Client: The target is the carrier domain of an adenylate-forming reductase from Aspergillus terreus: DSLEEDLKDLIQREIGWKISPSEWLQDSDLFELGMNSLQAIRLHRLLLSSLPVDSRERVGADFVYRSPSVSKLGASLRHLA

The starting nanobody is: QVQLVESGGGLVQPGGSLRLSCAASGFNLLTYVMNWVRQPPGKGLEWVSGIAGLLATTTYADSVEGRFTIIRDNDKKMVYLQMTSLKTEDTAVYYCAREIVSEDNPLSGTLGVEGQGTQVTVSS

Modelled complex:
Amino acid sequence: DSLEEDLKDLIQREIGWKISPSEWLQDSDLFELGMNSLQAIRLHRLLLSSLPVDSRERVGADFVYRSPSVSKLGASLRHLA
Amino acid sequence: QVQLVESGGGLVQPGGSLRLSCAASGFNLLTYVMNWVRQPPGKGLEWVSGIAGLLATTTYADSVEGRFTIIRDNDKKMVYLQMTSLKTEDTAVYYCAREIVSEDNPLSGTLGVEGQGTQVTVSS
Repeated sequence: DSLEEDLKDLIQREIGWKISPSEWLQDSDLFELGMNSLQAIRLHRLLLSSLPVDSRERVGADFVYRSPSVSKLGASLRHLA
Repeated sequence: QVQLVESGGGLVQPGGSLRLSCAASGFNLLTYVMNWVRQPPGKGLEWVSGIAGLLATTTYADSVEGRFTIIRDNDKKMVYLQMTSLKTEDTAVYYCAREIVSEDNPLSGTLGVEGQGTQVTVSS
């Protein structure tokens, strides 16, 4: 859906992480695909800035680690809405 | 490098409509909450509306809810404010603003006025 496509775009364009289309279709764990801790910190900060102030307290520093695939991130973000 | 350019303001009668445009460059709209703020004559800045980057959640000040609609077009890098049922109280300079979240305090943000604004005058 559009949230997952936006998340993929954010990861690729803003973090600069090149992942093949087939890897995206498999909804693979981002850390198994090679995301390091600096990239996870950067993703966390981009999520904070993209969300309303009221939602930011619920997006803690471990958010990406607890939701480590695009579909899990999307589900966790939708739960905040 | 970052630019926000507002346009579309003008003189309109009460009850009329206008659509304001904000052309954004130098950043990705998905990574920020984008807002419209306004400055009525002789007054400070007043928040009008916002749209979140992800989820596209929209919010409105009570004074404009039901009359104004915030719209974002990511492909064109545009944010719009569709205004209807305009009142004389809506007269102001309107600014498009990014909410800036600092590294030092990521749980709070500030609104940065970065453009010249566009004048809306509602008058008989």

Consultant: Every structure and binding outcome here comes from computation rather than experiment.

Client: Numbering sequentially along each chain, what do the binder mutations p.Val33Tyr and p.Gly53Ser do?

Consultant: They are predicted to weaken binding. Originally, binder Val33 and Gly53 form backbone-to-backbone hydrogen bonds with target Ser49 and Ser50, respectively. Larger side chains may crowd this close approach, but the mutant cannot be placed reliably. The starting sequence remains the working design.

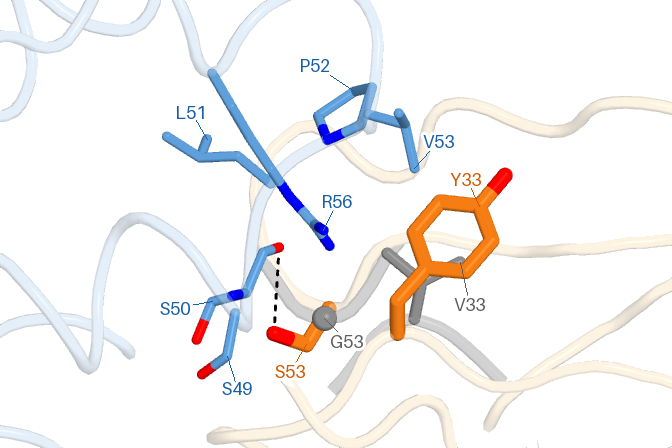
Mutations p.Val33Tyr and p.Gly53Ser near target Ser49 and Ser50, with old side chains gray, new ones orange and target residues blue. The close-ups each come from a single predicted structure, whose polar contacts are dashed; the discussion ignores those that don't recur across predictions.

Client: What about p.Leu54Asn with p.Glu103Arg?

Consultant: Predicted binding weakens greatly, and no dependable pose emerges. In the working design, binder Leu54 rests against target Leu3, Leu7 and Ser50, while binder Glu103 forms a salt bridge with target Arg45. Asparagine probably suits the leucines poorly, and arginine could repel Arg45.

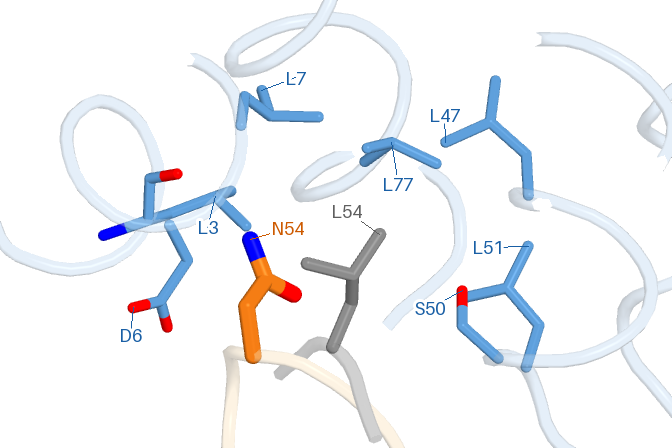
Mutation p.Leu54Asn, overlaid on the earlier pose, near target Leu3, Leu7 and Ser50.

Client: And p.Leu30His with p.Glu103Gly?

Consultant: This pair is expected to weaken binding sharply. Binder Leu30 lies against target Asp6 beforehand, and glycine cannot keep the salt bridge to target Arg45. With the mutant's placement uncertain, neither mutation can be singled out.

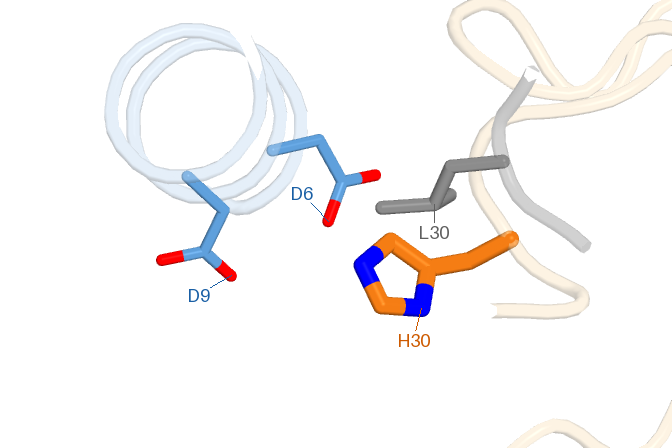
Mutation p.Leu30His beside target Asp6 and Asp9.

Client: How do p.Thr31Ala and p.Glu103Tyr fare?

Consultant: They are predicted to strengthen binding, and both enter the working design. Binder Ala31 gives up threonine's packing against target Leu10, Glu14 and Leu46 but keeps its backbone hydrogen bond to Ser49. Binder Tyr103 trades the salt bridge for packing against target Arg45 and Leu48, plausibly because a ring suits their hydrocarbon portions.

Elsewhere, binder Asn28 gains a hydrogen bond to target Asp9 and binder Leu30 reaches target Leu10, although binder Lys77 nears the like-charged target Arg13. Either mutation could drive the gain.

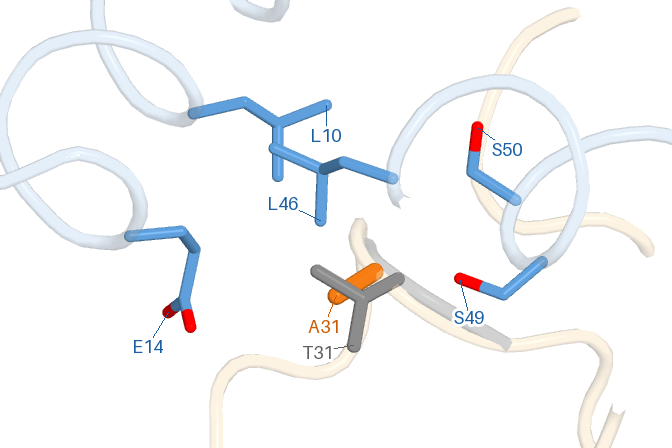
Mutation p.Thr31Ala among target Leu10, Glu14, Leu46 and Ser49.

Client: What happens with p.Ala56Ser and p.Val101Ile?

Consultant: Modelled binding strengthens, so both are carried forward. Binder Val101 touches target Ser49, whereas the larger isoleucine also reaches Leu48. Binder position 56 makes no lasting contact either way. Added hydrophobic packing is a plausible cause, though the two mutations are not separated.

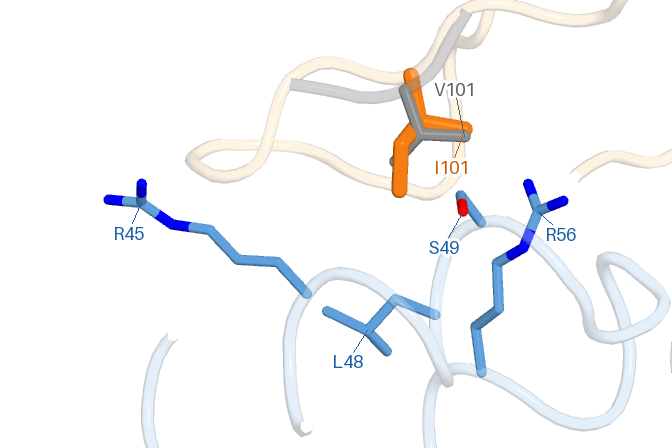
Mutation p.Val101Ile beside target Leu48 and Ser49.

Client: What about p.Leu30Ile and p.Ala52Leu?

Consultant: A large weakening of binding is predicted, with no trustworthy pose. Binder Leu30 normally meets target Asp6, Asp9 and Leu10, and binder Ala52 sits against target Leu51 and Pro52. Branching nearer the backbone at 30, or extra bulk at 52, may spoil the fit.

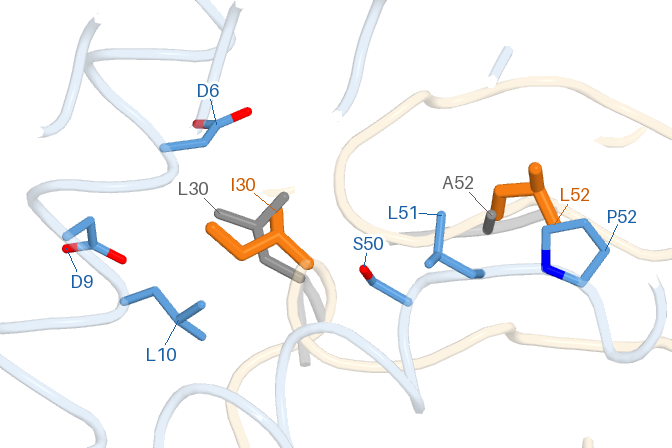
Mutations p.Leu30Ile and p.Ala52Leu with target Asp6, Asp9, Leu10, Leu51 and Pro52.

Client: And p.Leu107Asn alone?

Consultant: Predicted binding is essentially unchanged, so leucine stays. Binder position 107 shifts its contact from target Glu57 to Val53, while binder Leu54 and Leu55 pick up target Leu51 and Pro52, respectively. A hydrophobic side chain seems unnecessary at 107.

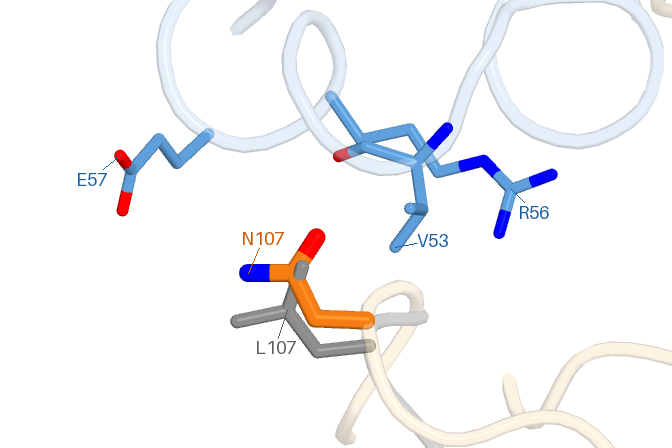
Mutation p.Leu107Asn near target Val53, Arg56 and Glu57.

Client: What comes of p.Val33Leu with p.Ile101Thr?

Consultant: They are predicted to weaken binding severely. Binder Leu33 keeps the backbone bond to target Ser49, but binder Thr101 only grazes target Arg45, Ser49 and Arg56, losing isoleucine's packing against Leu48 and Ser49. That loss may be responsible, despite a new contact between binder Leu107 and target Arg56.

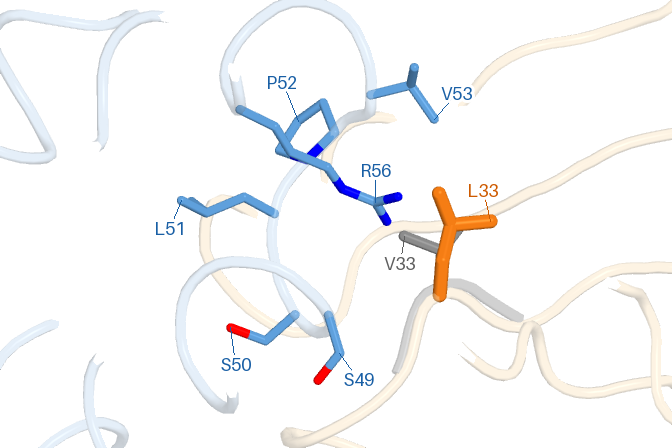
Mutation p.Val33Leu near target Ser49, Ser50 and Pro52.

Client: How about p.Pro106Asp and p.Leu107Gly?

Consultant: Binding is expected to weaken. Binder Pro106 lies against target Leu48 and hydrogen-bonds through its backbone to target Arg56, whereas aspartate finds no stable partner. Binder Gly107 loses target Glu57 and merely brushes Arg56. The pair may also make the loop too flexible.

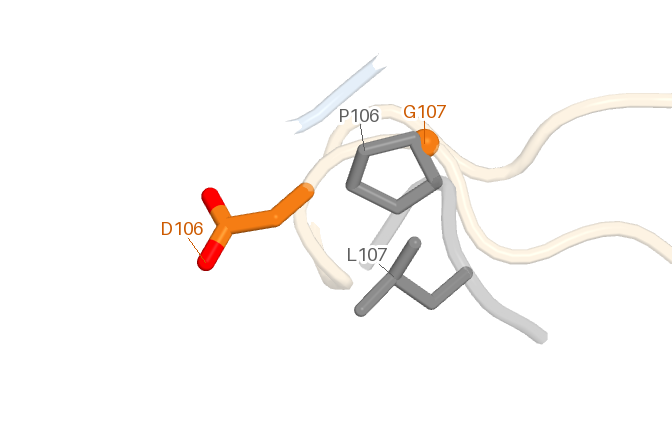
Mutations p.Pro106Asp and p.Leu107Gly, with the old binder overlaid on the new pose.

Client: What does p.Glu99Gln do?

Consultant: It weakens predicted binding. The salt bridge from binder Glu99 to target Arg56 becomes a hydrogen bond. Glutamine is similar in size but neutral, which suggests that the charge itself matters.

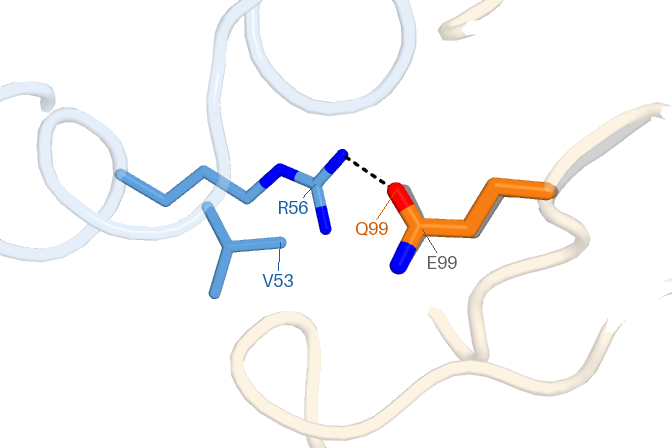
Mutation p.Glu99Gln beside target Val53 and Arg56.

Client: And p.Ala52Ser?

Consultant: This mutant is predicted to strengthen binding and becomes the working design. Like alanine, binder Ser52 sits against target Leu51 and Pro52. Binder Leu54 now also reaches target Leu51, and binder Leu55 reaches target Pro52. Serine may settle the loop while remaining small enough to fit. However, p.Leu107Asn brings those same contacts without benefit, so they are an incomplete explanation.

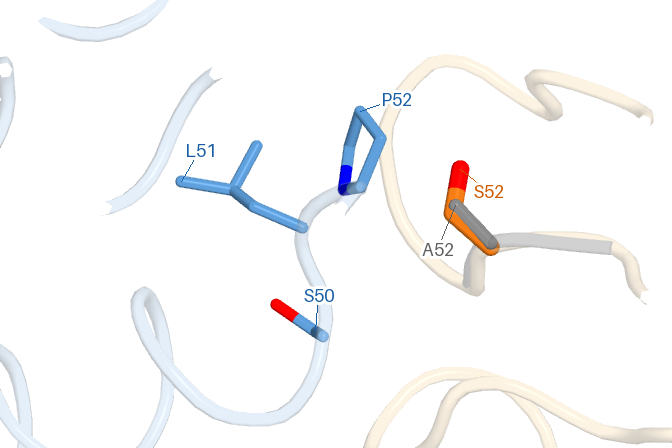
Mutation p.Ala52Ser beside target Ser50, Leu51 and Pro52.

Client: What about p.Tyr32Lys with p.Ile101Thr?

Consultant: Computed binding weakens greatly. Binder position 32 only skims target Ser49 and Ser50 with either side chain. Binder Thr101 retains target Ser49 but loses Leu48, and binder Leu107 again gains target Arg56. Both Thr101 mutants thus point to lost hydrophobic packing, though neither isolates it.

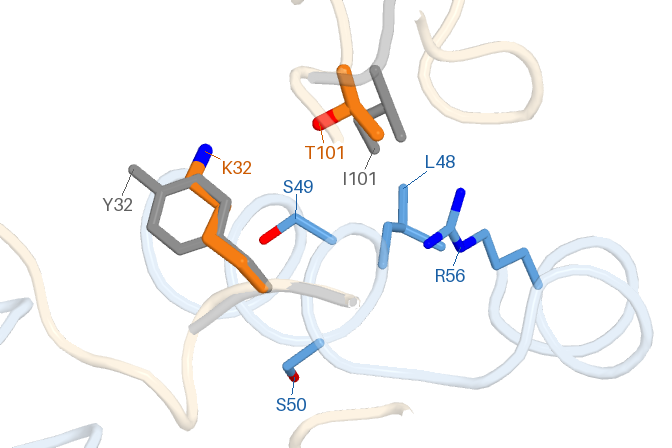
Mutations p.Tyr32Lys and p.Ile101Thr near target Leu48, Ser49 and Ser50.

Client: How does p.Pro106Glu fare?

Consultant: No appreciable change in binding is predicted, and proline stays. Binder Glu106 replaces the backbone hydrogen bond to target Arg56 with packing against target Leu48, perhaps an even trade.

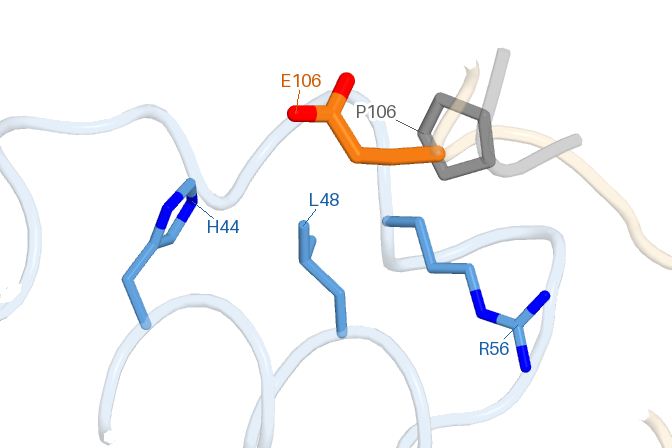
Mutation p.Pro106Glu near target His44, Leu48 and Arg56.

Client: And the opposite charge, p.Pro106Arg?

Consultant: Predicted binding again holds level, leaving the working design as it is. Binder Arg106 has no persistent contact, and binder Leu107 moves from target Glu57 to Leu48. Position 106 apparently tolerates either charge, and its backbone bond looks dispensable.

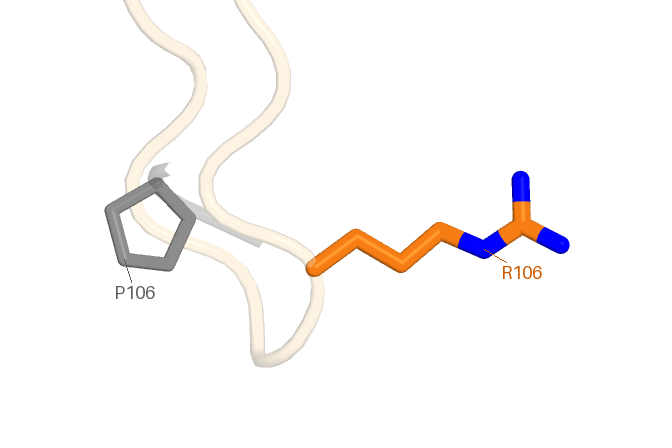
Mutation p.Pro106Arg, with the old binder overlaid on the new pose.

Client: What do p.Ala31Tyr and p.Val33Met do?

Consultant: Together they are predicted to weaken binding substantially. Both positions keep their backbone bonds to target Ser49, and binder Tyr31 adds packing against target Leu10 and Glu14, plus a backbone bond with Ser50. Yet binder Asn28 loses its hydrogen bonds to target Asp9 and Glu14, along with its packing against Glu14. The bulky ring may displace a useful neighbour, though methionine could also contribute.

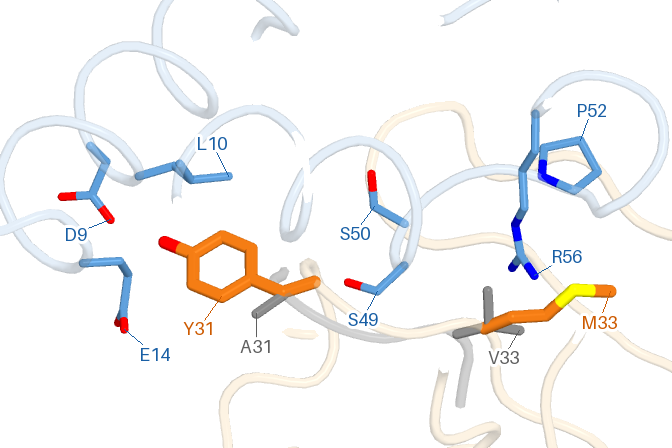
Mutations p.Ala31Tyr and p.Val33Met with target Asp9, Leu10, Glu14 and Ser49.

Client: What about p.Gly53Asp and p.Leu55Val?

Consultant: Modelled binding is far weaker, and the pose is unresolved. In the working design, binder Gly53 pairs backbones with target Ser50, while binder Leu55 nestles among target Leu3, Leu51, Pro52 and Leu77. As with serine earlier, there may be no room for a side chain at 53, but both cases include a second mutation.

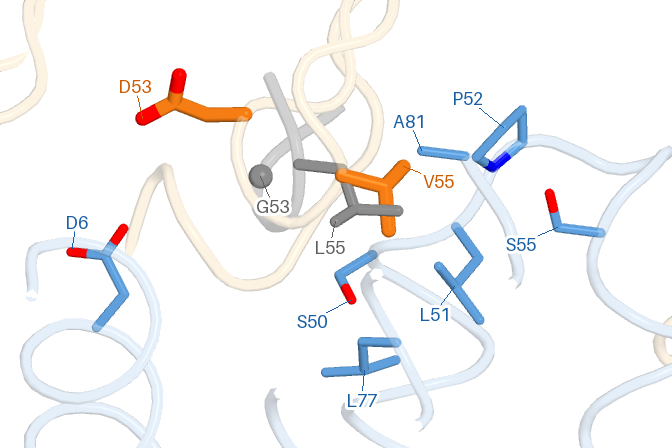
Mutations p.Gly53Asp and p.Leu55Val near target Ser50, Leu51, Pro52 and Leu77.

Client: And p.Ala31Asn with p.Leu55Val?

Consultant: The prediction is a steep weakening of binding. Binder Val55 keeps leucine's partners. Binder Asn31 retains the bond to target Ser49 and adds packing and a hydrogen bond with Glu14, while binder Tyr103 gains both with target His44. However, binder Asn28, Leu30 and Leu54 lose their links to target Asp9, Leu10 and Leu51, respectively. A larger residue at 31 or a shorter one at 55 may shift the loops.

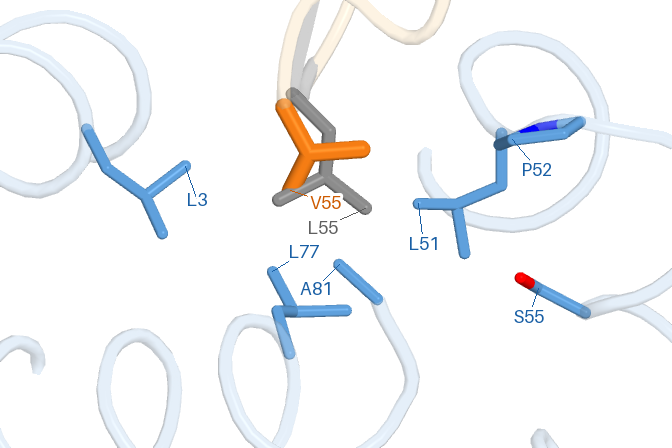
Mutation p.Leu55Val among target Leu3, Leu51, Pro52 and Leu77.

Client: Which design is best overall?

Consultant: The working design carrying p.Thr31Ala, p.Ala52Ser, p.Ala56Ser, p.Val101Ile and p.Glu103Tyr has a confidently modelled interface and is predicted to bind far more strongly than the start. Its sequence is: QVQLVESGGGLVQPGGSLRLSCAASGFNLLAYVMNWVRQPPGKGLEWVSGISGLLSTTTYADSVEGRFTIIRDNDKKMVYLQMTSLKTEDTAVYYCAREIISYDNPLSGTLGVEGQGTQVTVSS

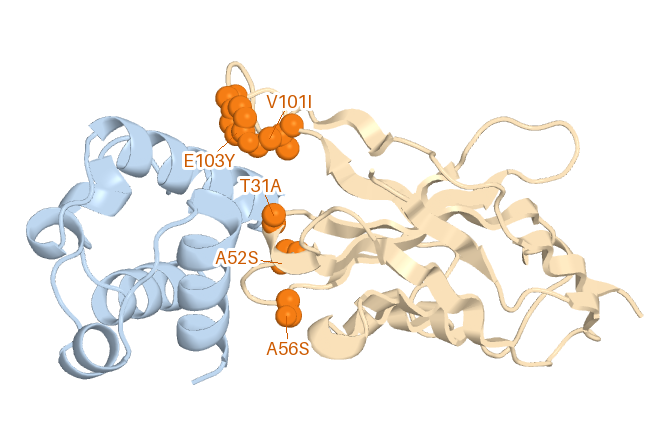
The whole final complex, with the target pale blue, the binder pale orange and side chains that differ from the start as orange spheres.

Client: So what does this target want from a binder?

Consultant: The predictions favor backbone hydrogen bonds from binder positions 31, 33, 53 and 54 to target Ser49 and Ser50, with compact binder residues nearby: Ala31, Val33, Ser52 and Gly53.

Around that centre they favor hydrophobic packing. Binder Leu30 and Leu54 cover the target helix bearing Asp6 and Leu10, and binder Leu55 meets target Leu3, Leu51, Pro52 and Leu77. Binder Ile101 reaches target Leu48, and the binder's aromatic Tyr103 lies against target Arg45, hydrogen-bonding to its backbone. The favored polar anchors are binder Asn28, facing target Asp9 and Glu14, and a negative charge at binder 99, facing target Arg56. Binder positions 106 and 107 tolerate the single mutations tried.

The predictions argue against neutralizing binder Glu99. Less certainly, because the evidence comes from paired mutations, they also disfavor added bulk at binder 31, 33, 52 or 53, and smaller or more polar side chains at 54, 55 and 101.